User: The target is a helix-turn-helix protein from Alphaproteobacteria.

Target sequence: MKTTTGSDDDFETMTPERFRLWRKALGLKQKDAADRLGLKKRMIQYYEKGDRDGRPVEIPKSVRLACFAISSGIDDFNGTGTVVAGAPGQPAPADREPETAGHD

Starting nanobody sequence: EVQLVESGGGLVQPGGSLRLSCAASGFSLSEILVIGWVRRAPGKGEELVAYIQPRQNDTDYADSVKGRFTISADISKNTAYLQMNSLRVEDTAVYYCAKIWIEGGLLKYHWGQGTLVTVSS

Here is the predicted structure of the unmutated complex.
């Protein structure tokens, strides 16, 4: 986060390495990530390898945006409202603004 | 108070080895999902070179170091390690231990002070 050099736009869309880190930093097994994304487990495996039968696999934009939604605590969207994954309603000493947000 | 203290850096010739240590305090490695090593070379951005999920002993590496570096964690000592073998001049950097998590949709890092590794002939 504090690195202000280079931008996400420098291009590299979500790489297999970044997908693996995203999944592990949320504590998800591959099957869990598949269920949360509405995909088959084997698709997660292809994204994390970057390859399917010798051919490159890119992570589709729809999947990348869904990963961000999941990371933000959103489990689903029906066009008008969201399902929030496991948000706590705790009385914090301070500072809890959006759900799931920690500090940045 | 969360703290990460790196050690083990130094000057080494190409082909040499070093072992970095990261002592954690203020939290247990068993409580976190990911701890890893990020390096910053002068004038360059940051590169996450290795990380581990301590409870699962599940590791991952950047392509630039794969086969040469090994990350490990010892939960009983609350310490993570980076064994660096076959070092090259381009491995010269300050190496930071980092706790990594997702918050508000974004990856967050909590860094130690860093330890300098210089690879020079």
């Amino acid at each position: 986060m504090k690195t202000t050099t280079g931008s996400d736009d420098d291009f590299e869309t979500m790489t297999p390495e970044r997908f693996r880190l995203w999944r592990k930093a949320l504590g998800l097994k591959q099957k869990d990530a598949a269920d949360r994304l509405g995909l088959k487990k084997r698709m997660i495996q292809y994204y994390e390898k970057g390859d399917r039968d010798g051919r490159p696999v890119e992570i589709p934009k729809s999947v990348r945006l869904a990963c961000f939604a999941i990371s933000s605590g959103i489990d689903d969207f029906n066009g008008t409202g969201t399902v929030v994954a496991g948000a706590p309603g705790q009385p914090a000493p301070a500072d809890r603004e959006p759900e799931t947000a920690g500090h940045d | 108070e969360v703290q990460l203290v790196e050690s083990g850096g130094g000057l080494v010739q190409p082909g040499g080895s070093l072992r970095l240590s990261c002592a954690a305090s203020g939290f247990s490695l068993s409580e976190i999902l990911v701890i890893g090593w990020v390096r910053r070379a002068p004038g360059k951005g940051e590169e996450l070179v290795a990380y581990i999920q301590p409870r699962q002993n599940d590791t991952d590496y950047a392509d630039s170091v794969k086969g040469r570096f090994t990350i490990s964690a010892d939960i009983s000592k609350n310490t993570a390690y980076l064994q660096m073998n076959s070092l090259r001049v381009e491995d010269t950097a300050v190496y930071y231990c980092a706790k990594i998590w997702i918050e508000g949709g974004l990856l967050k890092y909590h860094w130690g002070q860093g330890t300098l590794v210089t690879v020079s002939s």

Reply: All structures and outcomes here come from a structure prediction model, with no experimental check.

User: What do I102E, L106S, L107R and Y109F do in the binder's CDR3 loop?

Reply: Predicted binding is reduced, so the starting design remains the current lead. Binder Ile102 rests against the target's Trp22, Ala25, Leu26 and Ser71. Glutamate adds a backbone hydrogen bond with Ala25 but loses Ser71, and the pose shifts. Binder Ser106 gives up target Phe68, Arg107 stays on target Leu21, and Phe109 loses a faint contact there. Charges may suit this largely hydrophobic patch poorly, though no mutation is isolated.

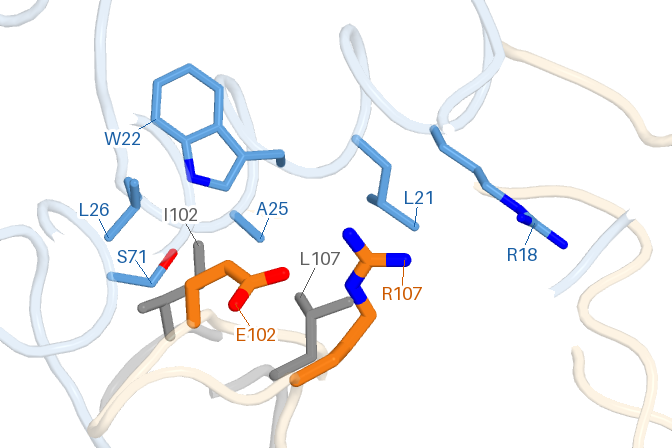
I102E and L107R near target Leu21, Trp22, Ala25 and Leu26, with the old binder laid onto the new pose, old side chains gray, new ones orange and target residues blue. The close-ups each come from a single predicted structure, whose polar contacts are dashed; the discussion ignores those that don't recur across predictions.

User: What about E103S and L106G in the same loop?

Reply: Predicted binding is essentially unchanged, and neither is kept. Binder position 103 has no stable contact either way. Glycine at 106 gives up leucine's packing against target Phe68 and only grazes Ser71 in a shifted pose, which suggests that this packing is dispensable.

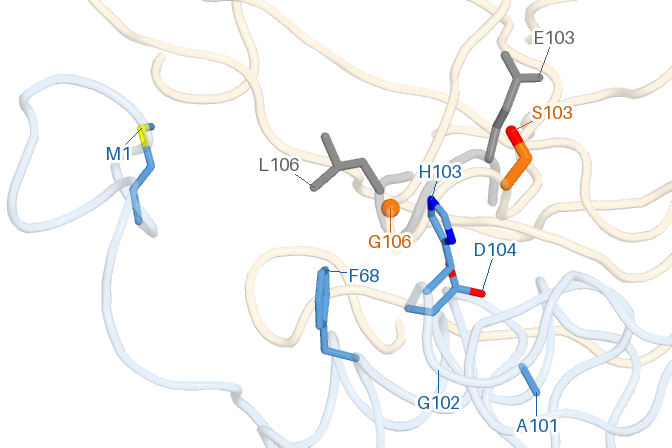
E103S and L106G, with target residues including Met1 and Phe68.

User: How does Q56E in CDR2 fare with W101Y in CDR3?

Reply: This variant is more likely to bind, by the model, and becomes the current lead. Binder Glu56 brushes target Lys29, where glutamine has no lasting contact, and position 101 has none before or after. As the pose shifts, binder Asp63 leaves the like-charged target Glu17, and binder Tyr51 loses its hydrogen bond to the target's Leu21 backbone. Better charge matching may help, but the contacts give no clear explanation.

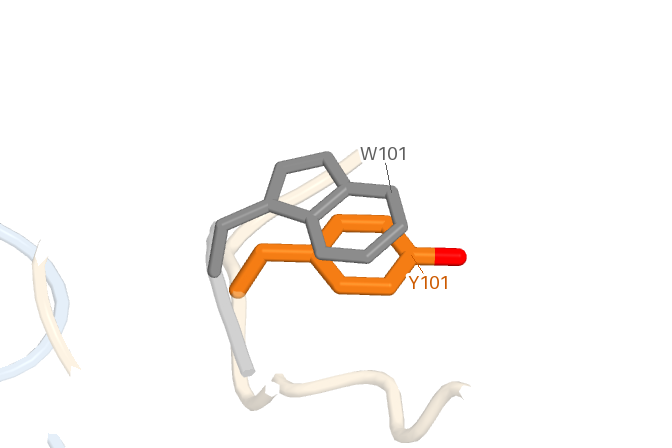
W101Y, with no target residue close enough to draw.

User: And T59Q in CDR2?

Reply: Predicted binding stays about level, so Thr59 is retained. The pose shifts, but either residue only skims target Lys24, so the longer side chain appears to add little.

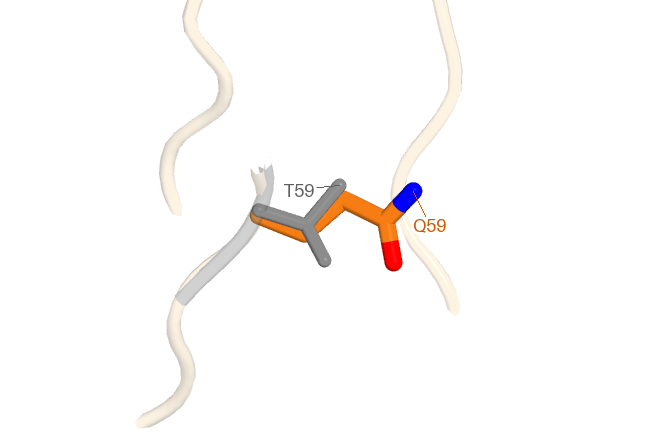
T59Q, with no target residue within drawing range.

User: What happens with V34E in CDR1 and G105A in CDR3?

Reply: Predicted binding is greatly reduced, and both are dropped. In the current lead, Val34 lies against target Lys24 and Ala25, and the binder's Gly105 backbone hydrogen-bonds to target Ser71. The model cannot place the variant reliably, so its contacts are unknown. Glutamate might bury a charge, or alanine might strain a loop shape that glycine allows.

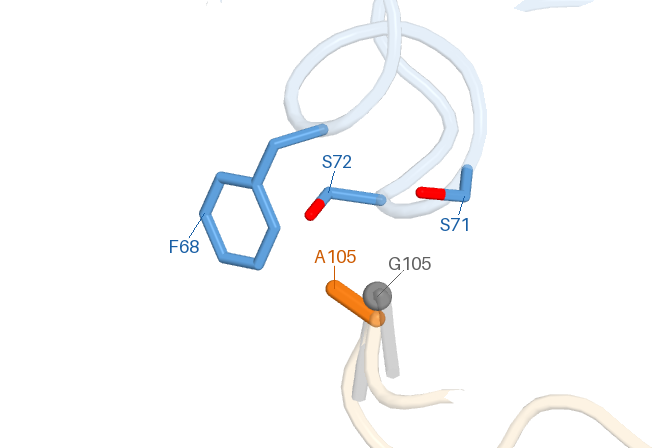
G105A near target Phe68, Ser71 and Ser72, with the variant laid onto the earlier design's pose.

User: What does I32P in CDR1 do?

Reply: It improves predicted binding and joins the current lead. Isoleucine has no stable contact, whereas proline lightly meets target Ala25, Leu26 and Gly27, where a helix ends. Binder Leu33 loses its packing there. Meanwhile, binder Leu48 settles against target Leu21, Tyr51 hydrogen-bonds to target Arg20, and Asp58 forms a salt bridge with target Arg23. Proline restricts the backbone, so it may reshape the loop in a way that helps other residues fit.

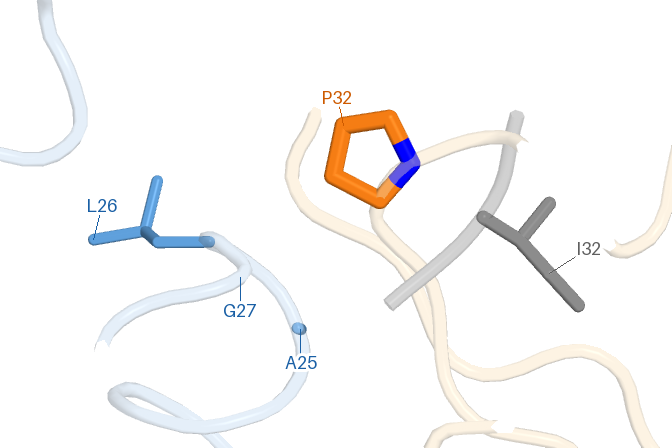
I32P beside target Ala25, Leu26 and Gly27, with the old binder laid onto the new pose.

User: How about L33W in CDR1 with Y101V, G105I and L107W in CDR3?

Reply: By the model, this variant is far less likely to bind, and it is set aside. Binder Leu33 and Tyr101 have only glancing contacts in the current lead, while Gly105 bonds to target Ser71 and Leu107 sits against target Leu21 and Trp22. No trustworthy pose emerges for the variant. The added bulk may crowd the interface, though the cause is unresolved.

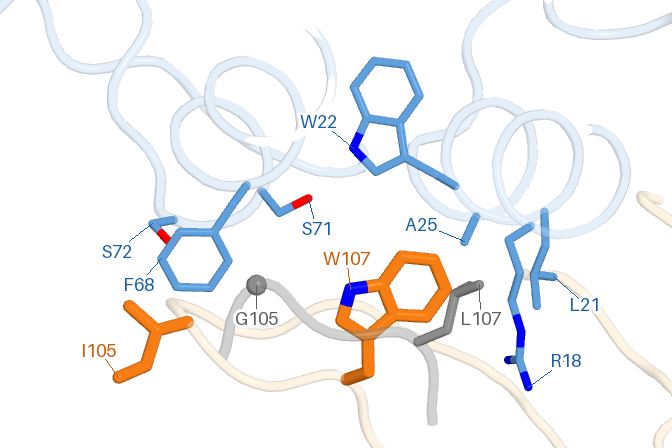
L107W and G105I, with target residues including Leu21, Trp22, Phe68 and Ser71.

User: What comes of P32N, N57D, L106R and Y109D, spread over all three loops?

Reply: Predicted binding is improved, and all four enter the current lead. Where proline makes only light contact, binder Asn32 rests against target Leu26 and hydrogen-bonds to its backbone, a role that suits an amide side chain. Binder Arg106 lies against target Phe68 as leucine does. Position 57 stays out of contact, and 109 loses its faint touch on target Leu21. Binder Asp60 also gains a salt bridge with target Lys24, and Leu107 reaches target Arg18. Asn32 is a plausible contributor, but this variant does not isolate it.

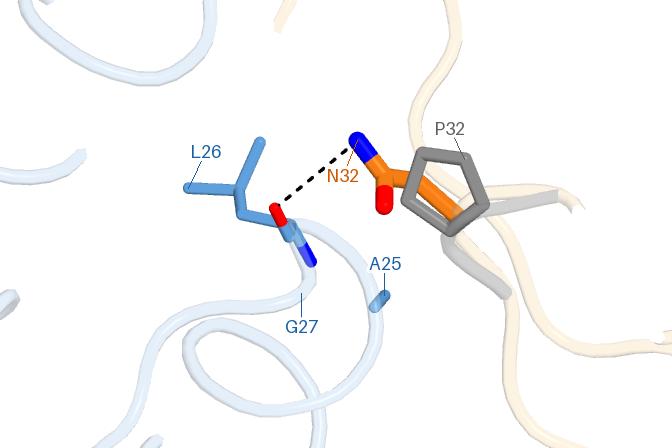
P32N beside target Ala25, Leu26 and Gly27.

User: What about N32T in CDR1 with R55Y in CDR2?

Reply: Predicted binding falls sharply, so neither is kept. Binder Thr32 loses the hydrogen bond and packing with target Leu26, and Tyr55 loses arginine's slight contact with target Gly27. The salt bridge from binder Asp58 to target Arg23 also goes. Threonine's hydroxyl may not reach as far as asparagine's amide, though R55Y could share the blame.

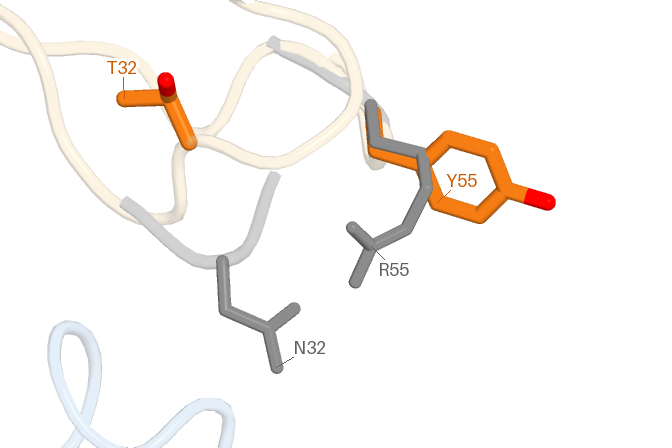
N32T and R55Y, with the old binder laid onto the new pose and no target residue near enough to draw.

User: And N32V alone?

Reply: The model makes this variant much less likely to bind, so Asn32 stays. Valine cannot form a side-chain hydrogen bond and loses target Leu26 altogether. Binder Leu33 takes up packing there, but Tyr51 loses its bond to target Arg20, and Asp58 its bridge to target Arg23. This single mutation shows that position 32 matters, probably because asparagine anchors CDR1 and steadies the neighboring CDR2 contacts.

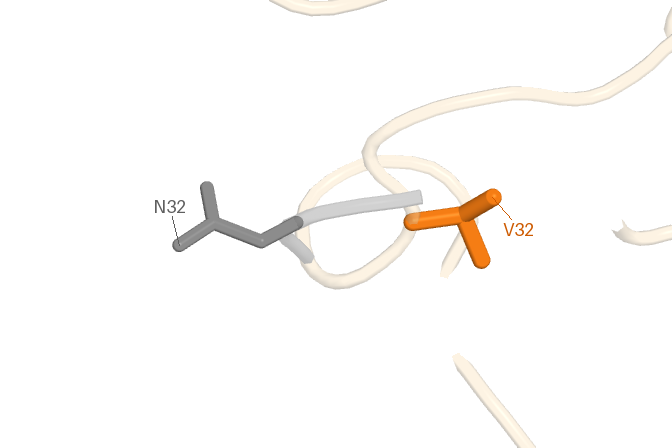
N32V, with the old binder laid onto the new pose and no target residue in drawing range.

User: How do R55K in CDR2 and G104L, R106G and L107I in CDR3 fare?

Reply: They reduce predicted binding and are not carried forward. Binder Ile107 keeps target Arg18 and Trp22 but loses Leu21, and binder Gly106 only grazes target Phe68. Lys55 loses a faint contact with target Gly27, while position 104 remains marginal. Binder Asp60 also loses its salt bridge to target Lys24. Isoleucine branches nearer the backbone than leucine and may fit the helix less well, but these effects cannot be separated.

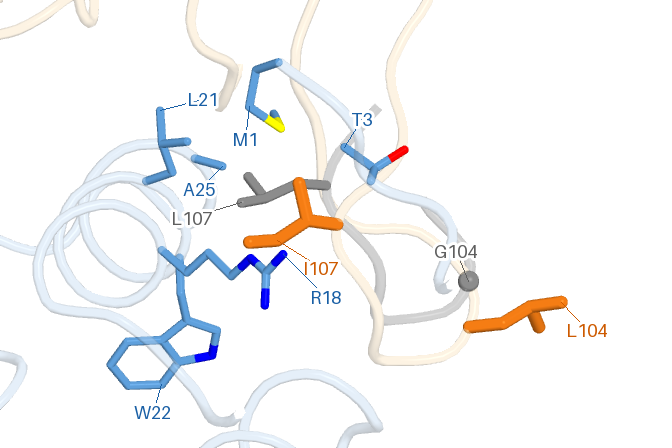
L107I and G104L, with target residues including Arg18, Leu21, Trp22 and Ala25.

User: What do D58Y in CDR2 and I100A in CDR3 do?

Reply: Predicted binding drops steeply, and the current lead stands. Its Asp58 forms salt bridges with target Arg23 and Lys24, and its Ile100 presses against target Leu21. The variant's placement is too uncertain to read. Tyrosine removes a complementary charge and alanine shrinks a hydrophobic side chain, so either could be responsible.

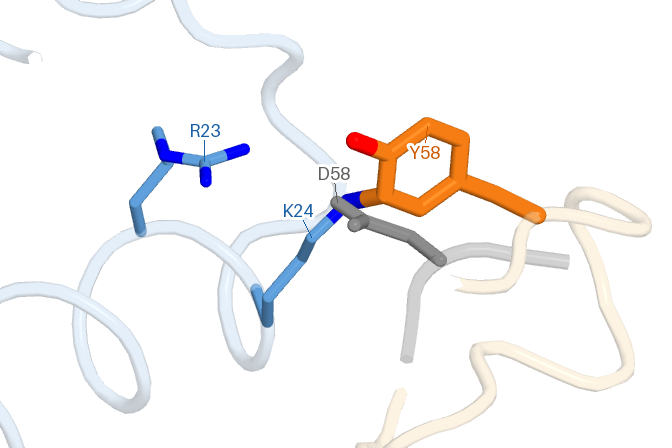
D58Y with target Arg23 and Lys24.

User: What happens with V34Q, Q53H, D58E and I102K, across the three loops?

Reply: This variant is far less likely to bind, by the model, and is discarded. In the current lead, Val34, Gln53 and Asp58 all lie against target Lys24, while Ile102 covers target Ala25, Leu26 and Ser71. There is no dependable new pose to compare. Polar groups at 34 and 102 may disrupt hydrophobic packing, and glutamate may carry the charge at 58 too far out.

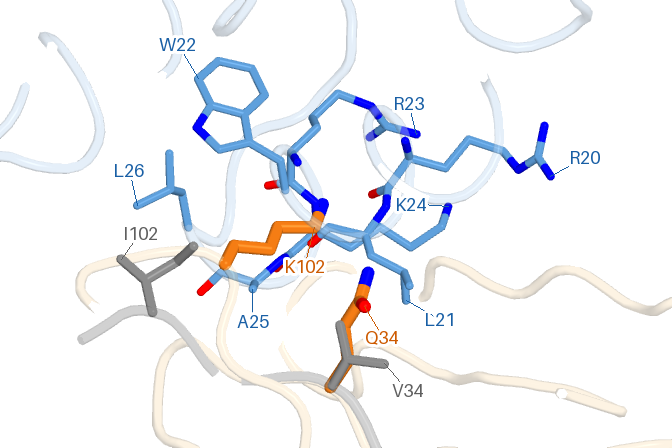
I102K and V34Q along target Arg20 to Leu26, with the variant laid onto the earlier design's pose.

User: What about L29F in CDR1 with N32P, E56Q and Y101W, which restore earlier residues?

Reply: Predicted binding is greatly reduced, and none is adopted. Binder Pro32 loses the hydrogen bond to target Leu26, and the bonds from binder Tyr51 to target Arg20 and Gly105 to target Ser71 also vanish. Binder Gln56 gains a bond to the target's Gly27 backbone and leans on Lys29, apparently without compensating. Binder position 29 stays out of contact, and 101 still skims target Ala25. The result fits a role for Asn32 without isolating it.

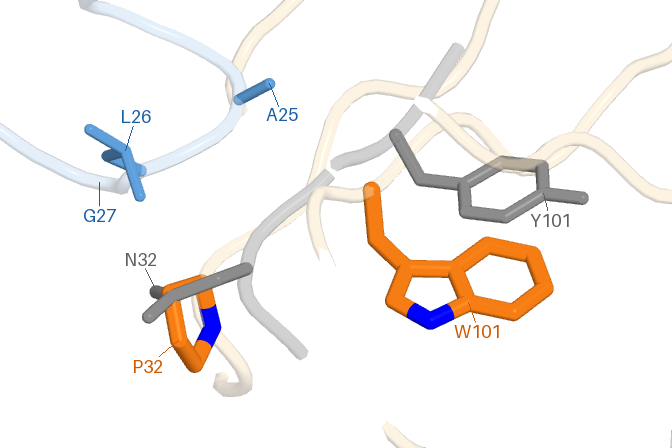
N32P and Y101W with target Ala25, Leu26 and Gly27.

User: How does the combination of L33V, V34Y, Q53V and L107Q fare?

Reply: It is much less likely to bind, by the model, so the current lead holds. There, binder Leu33, Val34 and Gln53 gather around target Lys24, and Leu107 fits against target Arg18, Leu21 and Trp22. The model finds no convincing arrangement for the variant. Tyrosine may be too large at 34, or glutamine too polar at 107.

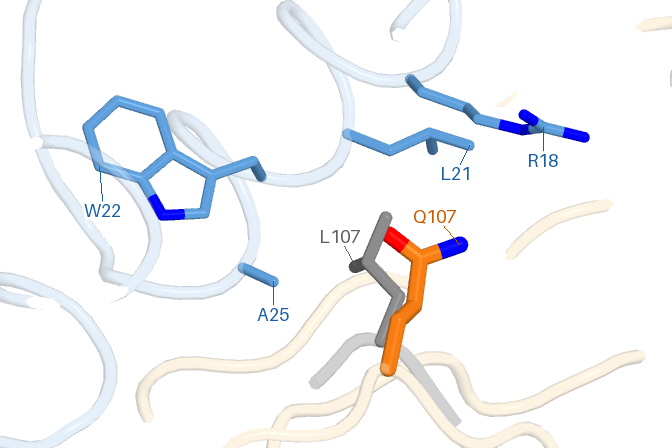
L107Q near target Arg18, Leu21, Trp22 and Ala25, with the variant laid onto the earlier design's pose.

User: And G104T in CDR3?

Reply: Predicted binding is about the same, and Gly104 stays. Both residues only brush target Phe68 and Ser72, which suggests room for a small side chain but little to gain from it.

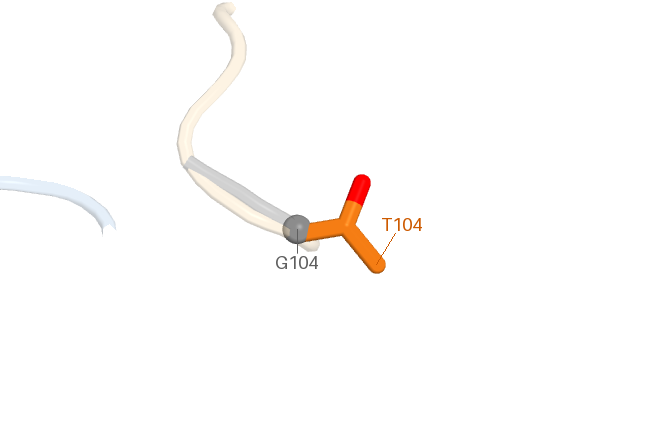
G104T, with no target residue close enough to draw.

User: What do N32P and L33G do in CDR1?

Reply: They strongly reduce predicted binding and are left behind. Binder Pro32 loses target Leu26 and just grazes Ala25, while binder Gly33 replaces leucine's light contacts with a backbone hydrogen bond to that alanine. In the shifted pose, binder Glu56 gains a salt bridge with target Lys29, but Val34 leaves target Ala25 and Tyr51 loses its bond to target Arg20. The new bonds seem not to replace the arrangement that Asn32 supports.

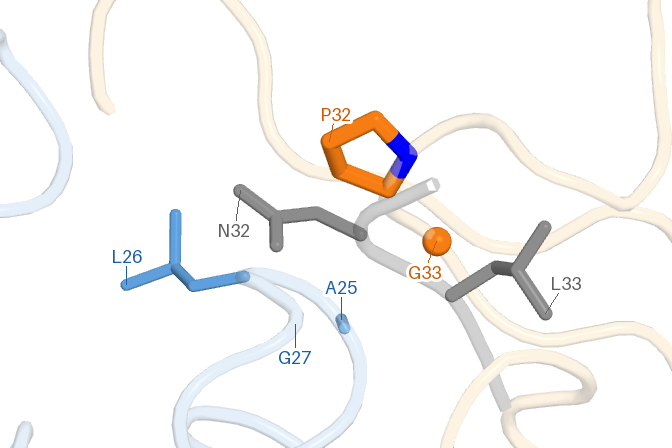
N32P and L33G beside target Ala25, Leu26 and Gly27.

User: What about I102L in CDR3?

Reply: Predicted binding is effectively unchanged, so Ile102 remains. Leucine keeps target Ala25, Leu26 and Ser71 and adds Trp22, which binder Leu107 loses. This looks like an even trade between hydrophobic side chains sharing one patch.

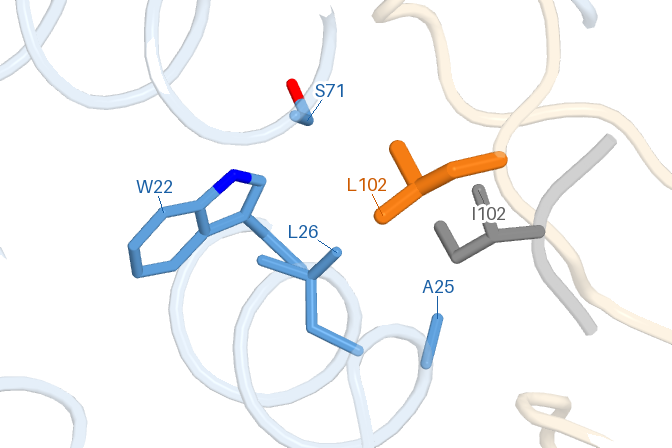
I102L with target Trp22, Ala25, Leu26 and Ser71.

User: Which design is best overall, and what does this target want from a binder?

Reply: The best is the current lead, which differs from the start by I32N, Q56E, N57D, W101Y, L106R and Y109D. Its predicted binding is greatly improved over the start, and the model is confident in its interface.

Final sequence: EVQLVESGGGLVQPGGSLRLSCAASGFSLSENLVIGWVRRAPGKGEELVAYIQPREDDTDYADSVKGRFTISADISKNTAYLQMNSLRVEDTAVYYCAKIYIEGGRLKDHWGQGTLVTVSS

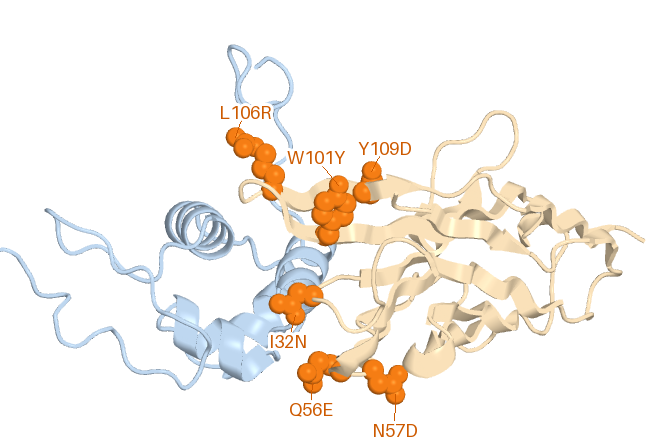
The whole final complex, with the target pale blue, the binder pale orange and side chains that differ from the start as orange spheres.

The predictions favor a binder that covers the target helix from Glu17 to Leu26. Medium-sized aliphatic side chains, here binder Val34, Leu48, Ile100, Ile102 and Leu107, meet the patch formed by target Leu21, Trp22, Ala25 and Leu26, and leucine serves about equally well at 102. The target's basic Arg20, Arg23 and Lys24 are matched by acidic binder residues at 58 and 60, with support from binder Tyr51 and Gln53.

At the helix end, the predictions favor asparagine at binder position 32, whose amide can bond to the target's Leu26 backbone. The binder's Gly105 backbone reaches target Ser71, and either leucine or arginine at 106 can lie against target Phe68. Binder positions 59, 103 and 104 appear to tolerate modest changes.

The clearest thing to avoid is replacing Asn32 with a side chain that cannot make its hydrogen bond. The predictions also disfavor variants that put charged, polar or bulky residues at 34, 102 or 107, enlarge Gly105, shrink Ile100 or replace Asp58, although those mutations appear only in combinations and their individual costs remain uncertain.